Mutating a nanobody against a Pantoea antirestriction protein

A tryptophan on one of its helices is the most distinctive residue of the site considered here on an antirestriction protein from Pantoea. Nearby lie other aromatic and aliphatic side chains, an asparagine and several acidic residues. The binder is a 114-residue nanobody (VHH). Every structure and binding outcome below is a computer prediction, and none has been measured.

Target sequence: MQEMNQARFAEGDARMSFLPMLFSSDFLRSEVNVYHYAERFLEGYKGGFWEFVQLPNGGGFMQPPGKEYRFQNPENWTDMIVSAEAAGIILTALVLNHRSWMHSHHDQEELCAHFCERYEQLMVYADTHTEGGAVFRALD

Starting nanobody: QVQLQESGGGLVQAGGSLRLSCAASGSIRRANFMGWYRQAPGKQREFVAISSLLYKEYAGSVKGRFTISRDNAKNTVYLQMNSLEPEDTAVYYCNVLRRSSNYWGQGTQVTVSA

Computed backbone of the complex, before any changes:
């Protein structure tokens, strides 16, 4: 079996089960947080149809509609143009990271472990991505 | 897998400042969160500060006096401690969470004299 380093859009049944796969039982709040971060960090974001992207190593990310976005976070001096895919990786990583702390802080060990695993899977994918440098700068 | 080494502890008078450093052997960019805890003699280890990608949180007793920060290029996390009080006397431990595992340093002693 050849390992393919390609993400795939979830379709049909995979799309219906994507959010629980990514965020476990915390998927409603986590999904909302992804949209809130899009509003906060993506200039000109106005909603729309998001793609759910499955990773070859497990897990996934949510990708905003469109082709590219200006990602701006003054707190870490980030101001750059990234593809919608890279934006999605960044936003999903931020939610996975924040929610892992919230679960740890509230002694929800199984949820914390789940979010940590999904975060690591996404970071491994980002390491091989052509925009990996931009992704990691945004997460700095 | 991740080794942590704290430094910067010592003896300081009340009202003084110290900056603790925690150098990591592995990349901290993949750490889910990093933090500082402390343990005074005869007490349980207690939370001091945590830093994640967008979020910092402090124990109520140190909020406004302590600041956590990180330098990913140097694989280092810091705790700036200002307006120190004798009640801050403790061994301070660096903590990193990565891949569901907690990593701890050996600790650095902070002693605040009246």
């Amino acid at each position: 079996m050849q390992e393919m380093n390609q993400a795939r859009f979830a379709e049909g049944d995979a799309r219906m089960s994507f959010l629980p796969m990514l965020f476990s039982s915390d998927f409603l709040r986590s999904e909302v947080n992804v949209y809130h971060y899009a509003e906060r960090f993506l200039e000109g974001y106005k909603g729309g149809f998001w793609e759910f992207v499955q990773l070859p190593n497990g897990g996934g990310f949510m990708q905003p509609p469109g082709k590219e976005y200006r990602f701006q976070n003054p707190e870490n001096w980030t101001d750059m143009i990234v593809s919608a895919e890279a934006a999605g990786i960044i936003l999903t990583a931020l939610v996975l990271n924040h929610r892992s702390w919230m679960h740890s802080h509230h002694d929800q060990e199984e949820l914390c472990a789940h979010f940590c695993e999904r975060y690591e899977q996404l970071m491994v994918y980002a390491d091989t991505h052509t925009e990996g440098g931009a992704v990691f700068r945004a997460l700095d | 897998q991740v080794q942590l080494q704290e430094s910067g502890g010592g003896l300081v008078q009340a009202g003084g400042s110290l900056r603790l450093s925690c150098a990591a052997s592995g990349s901290i960019r993949r750490a889910n969160f990093m933090g500082w805890y402390r343990q005074a003699p005869g007490k349980q280890r207690e939370f001091v500060a945590i830093s994640s990608l967008l979020y910092k949180e402090y124990a109520g007793s140190v909020k406004g006096r302590f600041t956590i920060s990180r330098d990913n290029a140097k694989n280092t996390v810091y705790l700036q401690m200002n307006s120190l009080e004798p009640e801050d006397t403790a061994v301070y431990y660096c903590n990193v969470l990565r891949r569901s595992s907690n990593y701890w340093g050996q600790g650095t002693q902070v002693t605040v004299s009246a």

Residues are numbered sequentially along each chain, without antibody-specific numbering. Each mutant is made from the current lead, at first the starting nanobody, and is compared with it. Mutations always refer to the binder.

1. Carrying N32Q/L54Y/R98S, the binder is predicted to attach to the target far less firmly. In the lead, CDR1 residue N32 makes a backbone hydrogen bond to target N97, CDR2 residue L54 rests against target Y37, F41 and L94, and CDR3 residue R98 forms a salt bridge with target E120. The mutant cannot be placed reliably, so its contacts are unknown. Crowding at 54 or the missing charge could matter, but the mutations cannot be separated. All are discarded.

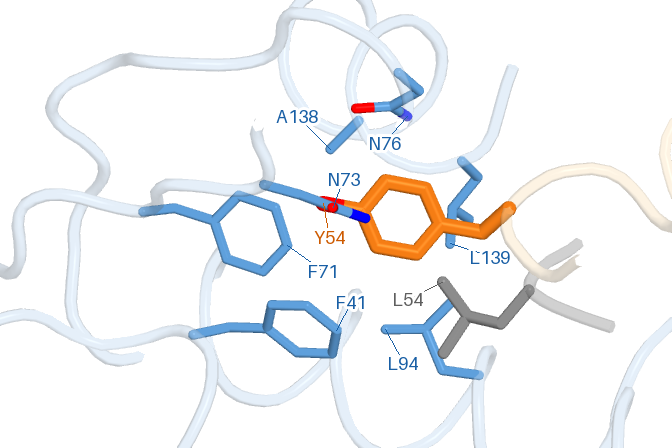
L54Y near target F41, F71, L94 and L139, with the old side chain in gray, the new one in orange and target residues in blue. The close-ups each come from a single predicted structure, whose polar contacts are dashed; some don't hold up in repeat predictions, and the text doesn't count them.

2. Mutant: N32L/L54I; predicted classification: affinity-reducing. Leucine removes the polar amide of binder N32, which lies against target C116. Isoleucine keeps position 54 hydrophobic but moves its branch closer to the backbone. Again no dependable binding arrangement emerges, so neither mutation can be singled out, and the starting design remains the lead.

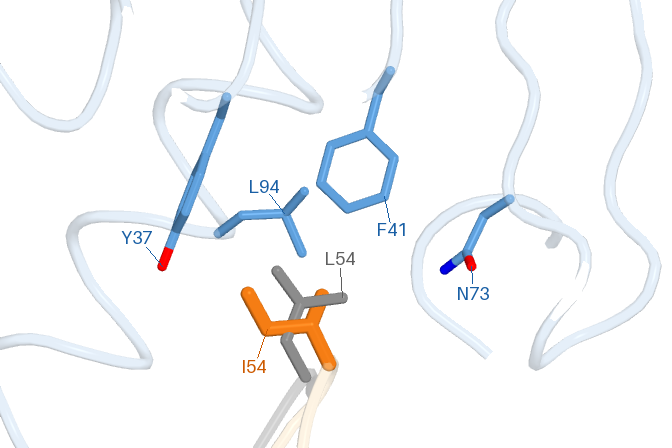
L54I beside target Y37, F41, N73 and L94.

3. If we introduce L53D, what we expect to see is looser binding. In CDR2, L53 nestles among target L94, N97, Y119 and L139, and hydrogen-bonds to N97 through the backbone. The mutant's placement is uncertain, but a likely explanation is that aspartate gives up water around its charge and gains little from these mostly nonpolar neighbors. Leucine stays.

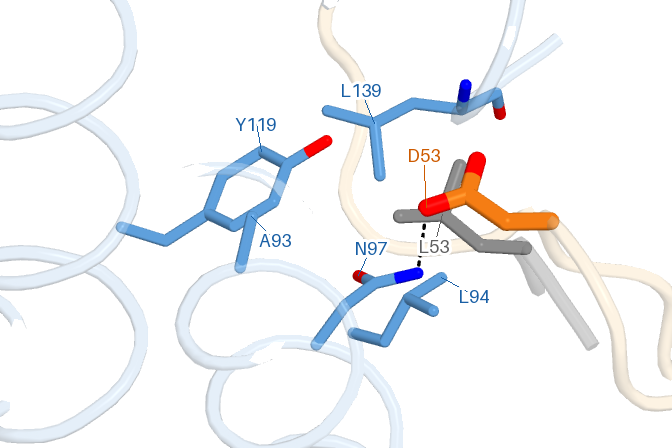
L53D among target A93, L94, N97, Y119 and L139.

4. It would seem that I50M/S52L leaves predicted affinity for the target much higher. In CDR2, methionine at 50 touches target W101, as isoleucine did. Position 52 changes role: serine hydrogen-bonded to target N97, whereas leucine lies against target H98 and W101. Covering these rings plausibly outweighs that bond and others lost elsewhere, namely binder E57's hydrogen bond to W101 and binder R98's salt bridge with target E120. Credit belongs to the pair, and this mutant becomes the current lead.

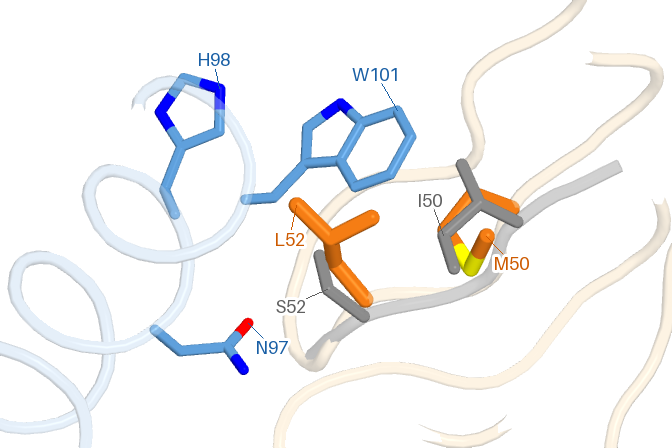
S52L and I50M with target N97, H98 and W101.

5. Carrying Y55F, the binder is predicted to attach more firmly. In the current lead, CDR2 residue Y55 hydrogen-bonds to target Y37 and contacts both Y37 and H98. Phenylalanine, lacking the hydroxyl, gives up the bond and sits against target Y37 and F41, while binder N32 gains contact with target Y119. A purely nonpolar ring appears to suit this aromatic patch better. Y55F is carried forward.

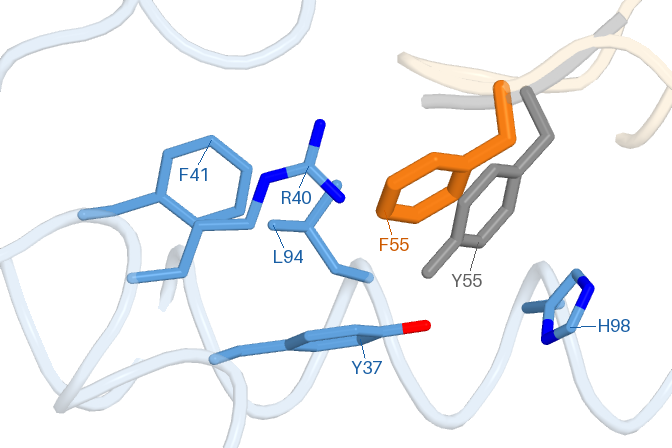
Y55F near target Y37, R40, F41, L94 and H98.

6. Mutant: L52Y; predicted classification: affinity-reducing. Tyrosine touches the same target residues as leucine, H98 and W101, and binder E57 recovers its hydrogen bond to W101. However, neighboring binder L53 loses its backbone hydrogen bond to target N97. The larger ring may push the loop away from its preferred seat. The lead keeps L52.

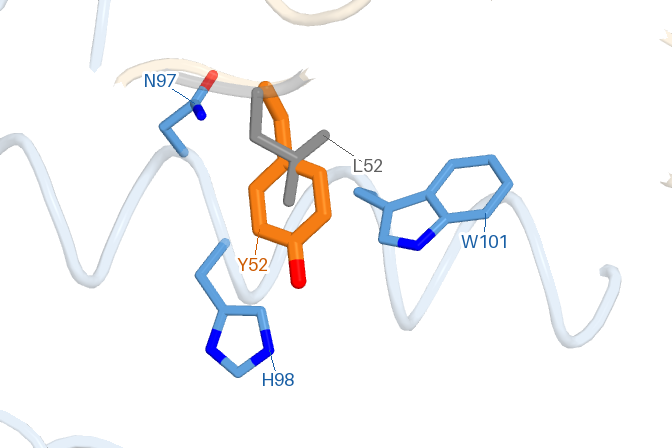
L52Y with target N97, H98 and W101.

7. If we introduce A31V/F33W/M50I, what we expect to see is tighter binding. In CDR1, tryptophan at 33 keeps phenylalanine's contacts with target W101 and S104 and extends to target S100. Position 31 makes no consistent contact as either residue, and 50, now isoleucine again, still touches W101. Elsewhere, binder F55 gains target L94, while binder L53 loses L94, L54 loses target F41 and R99 loses a salt bridge with target E120. The broader ring at 33 is a plausible source of the gain, though it is not tested alone. All three mutations enter the lead.

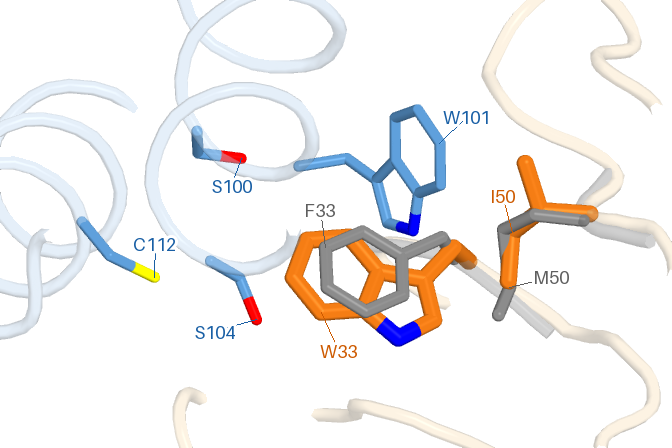
F33W and M50I near target S100, W101, S104 and C112.

8. It would seem that R29K/L52I leaves predicted affinity lower. In CDR1, R29 forms a salt bridge with target D140, whereas lysine, despite its equal charge, only grazes target D127. Isoleucine at 52 keeps target H98 and W101 and adds N97. Binder N32 gains a hydrogen bond to N97, and L53 and L54 regain hydrophobic contacts, but L53 loses its backbone bond to N97. That loss or the missing salt bridge could explain the decline. Neither mutation is kept.

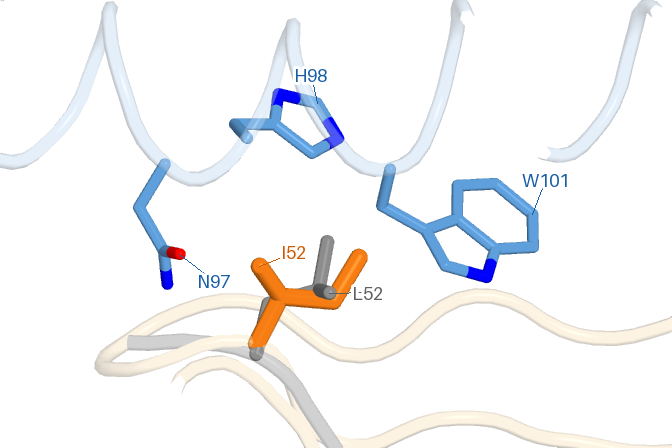
L52I with target N97, H98 and W101.

9. Carrying I50V/L53P/L97P, the binder is predicted to attach far less firmly. Valine at 50 still reaches target W101, and proline at 97 in CDR3 sits closer to target C116. Proline at 53 touches target L94, N97 and L139 but loses Y119 and the backbone bond to N97. The whole binder shifts: R29 gains a salt bridge with target D127, R30 swaps D127 for D140, and W33 leaves target S100. Proline has no backbone NH and restricts loop shape, which may contribute, although the individual effects are unresolved. The lead is unchanged.

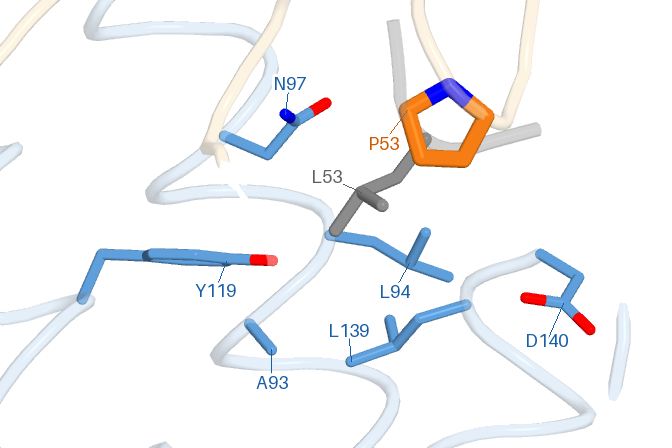
L53P among target L94, N97, Y119, L139 and D140.

10. Mutant: N32D; predicted classification: strongly affinity-reducing. Binder N32 makes a backbone hydrogen bond to target N97 and leans on target Y119. Aspartate is almost the same size, yet the mutant has no trustworthy placement. Its negative charge may be unwelcome in the interface, particularly near target E120. Asparagine is retained.

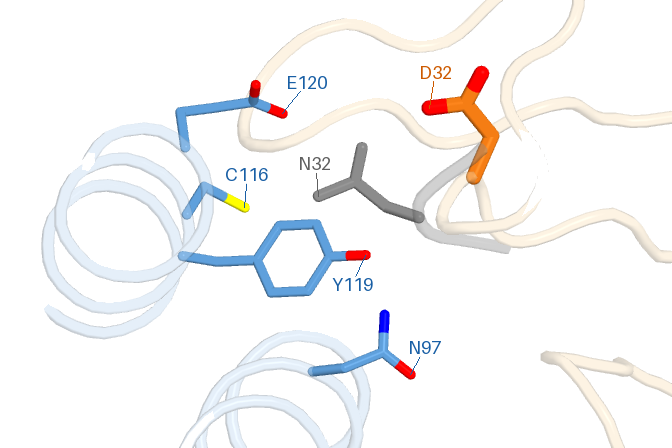
N32D, overlaid on the earlier design's pose, near target N97, C116, Y119 and E120.

11. If we introduce R29S/V31L/L97I, what we expect to see is much looser binding. Serine cannot replace binder R29's salt bridge with target D140. The other positions contribute little direct contact in the lead: V31 has no regular partner and L97 just brushes target C116. Losing the arginine is an obvious suspect, but no reliable complex is obtained, and changes in loop shape are also possible. The mutant is set aside.

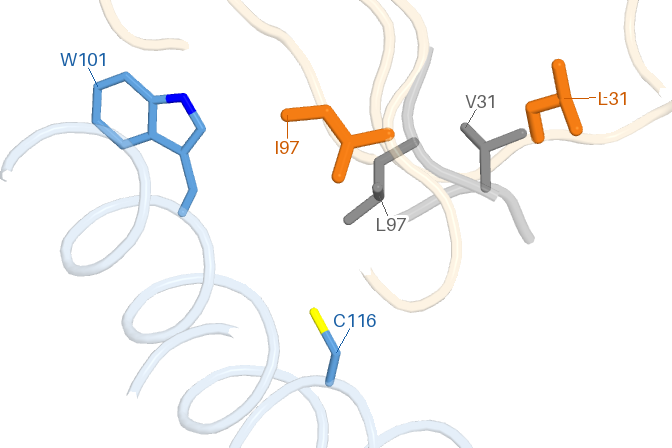
V31L and L97I, overlaid on the earlier design's pose, with target W101 and C116.

12. It would seem that R30L/N32V/E57R leaves predicted affinity lower. In CDR1, R30 forms a salt bridge with target D127 and lies against F136, while leucine only skims target E120 and M123. Valine at 32 keeps the backbone bond to target N97 and the Y119 contact, adding C116. In CDR2, arginine at 57 matches glutamate's hydrogen bond to target H98 and contact with W101. Binder R99 regains its salt bridge with E120, and binder F55 loses target L94. Position 30 changes most visibly, but is not isolated as the cause. The lead stands.

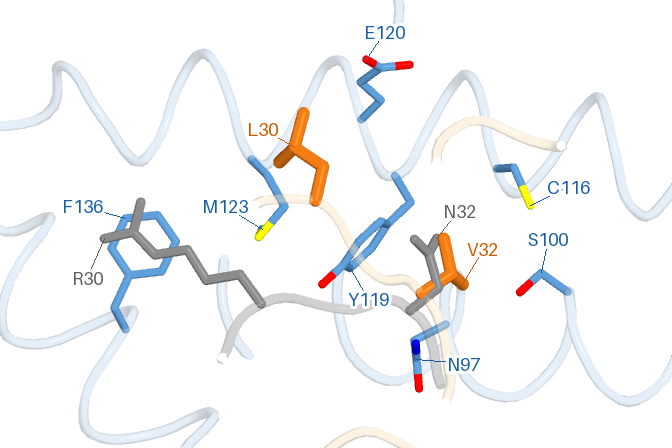
N32V and R30L near target N97, C116, Y119, E120, M123 and F136.

13. Carrying L52T, the binder is predicted to attach far less firmly. Threonine keeps contact with target W101 but loses H98. The loop's other contacts rearrange: binder F55 moves from target F41 and L94 to H98, L54 trades target L139 for F41, and L53 regains L94. A short, polar side chain probably leaves unfilled the space that leucine occupies, consistent with the earlier gain when serine was replaced. L52 stays.

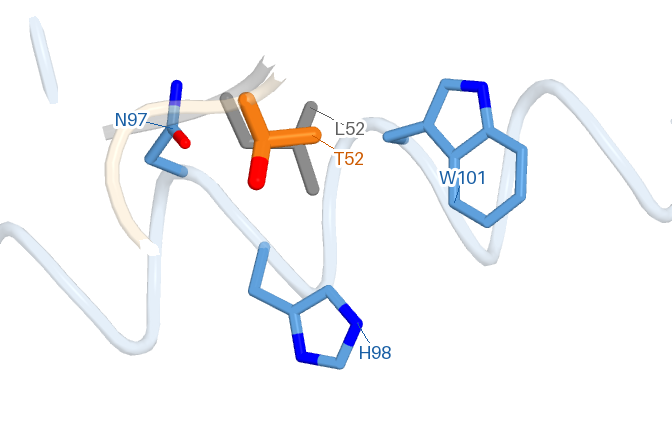
L52T with target N97, H98 and W101.

14. Mutant: L53F; predicted classification: affinity-reducing. Phenylalanine preserves the backbone bond to target N97 and the contacts with N97, Y119 and L139, but binder L54 loses its own contact with L139. The contacts explain little beyond that, though the rigid ring may crowd its neighbor. Leucine is kept.

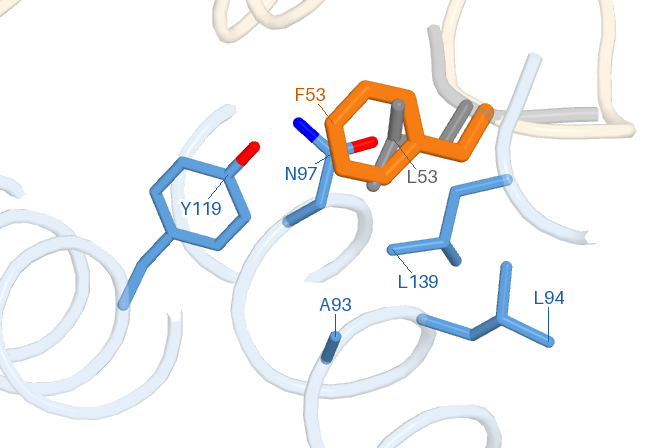
L53F among target A93, L94, N97, Y119 and L139.

15. If we introduce R30M/E57N/S100R, what we expect to see is roughly steady binding. Methionine at 30 keeps target F136 but loses the D127 salt bridge. Asparagine at 57 keeps target W101 but loses the H98 hydrogen bond, and binder F55 leaves target L94. In CDR3, binder S100 scarcely reaches target C116, whereas arginine lies against target E117. The lost bonds may be dispensable, or the new contact may offset them. The lead is not replaced.

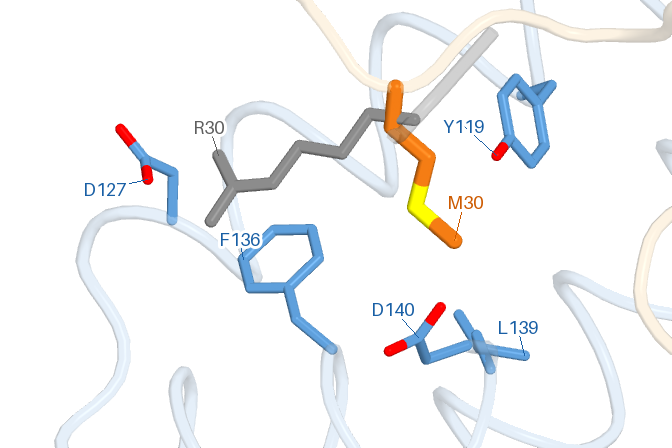
R30M near target Y119, D127, F136, L139 and D140.

16. It would seem that S100N leaves predicted affinity about where it was. Asparagine turns the binder's glancing contact with target C116 into a fuller one, with no evident benefit. Together with the arginine variant, this suggests a tolerant position. Serine remains.

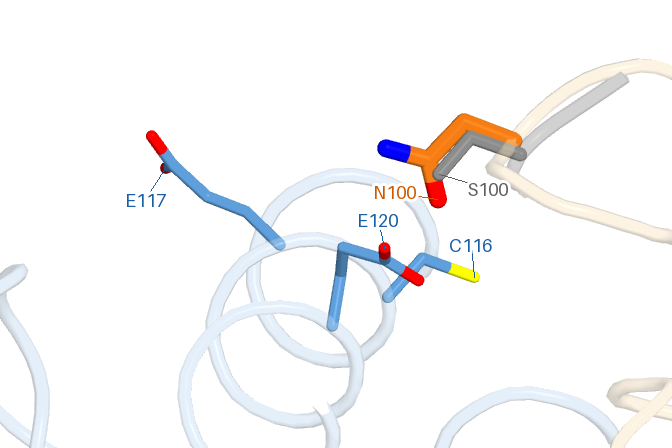
S100N near target C116, E117 and E120.

The best design overall is the lead from mutant 7, carrying A31V/F33W/S52L/Y55F relative to the start. It is predicted to bind far more tightly than the starting nanobody, and its interface is modelled with confidence.

Final nanobody: QVQLQESGGGLVQAGGSLRLSCAASGSIRRVNWMGWYRQAPGKQREFVAISLLLFKEYAGSVKGRFTISRDNAKNTVYLQMNSLEPEDTAVYYCNVLRRSSNYWGQGTQVTVSA

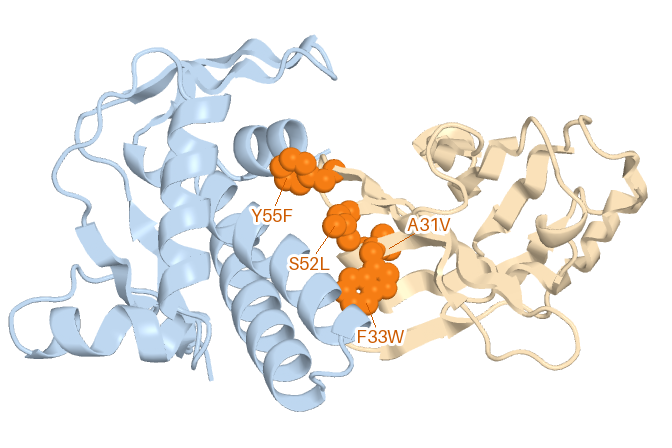
The whole final complex, with the target in pale blue, the binder in pale orange and side chains that differ from the start as orange spheres.

For this target, the predictions favor nonpolar cover around its W101, supplied by binder W33, framework F47, I50 and L52. Position 52 is selective: leucine is preferred to small, polar threonine and to bulky tyrosine. Along CDR2, the preferred side chains are leucine at 53 against target N97, Y119 and L139, leucine at 54 against target L94 and L139, and phenylalanine at 55 against target Y37, F41 and L94.

The predictions also favor keeping the backbone hydrogen bonds from binder N32 and L53 to target N97, and arginine at 29 opposite target D140, although that arginine is never changed alone. Binder R30, E57 and S100 appear more negotiable, since they can be replaced together with little predicted effect. The changes to avoid are aspartate at 32 or 53, phenylalanine at 53 and, more tentatively, prolines in the contacting loops. Several losing mutants gain new contacts, so an added contact is worth judging by what it displaces.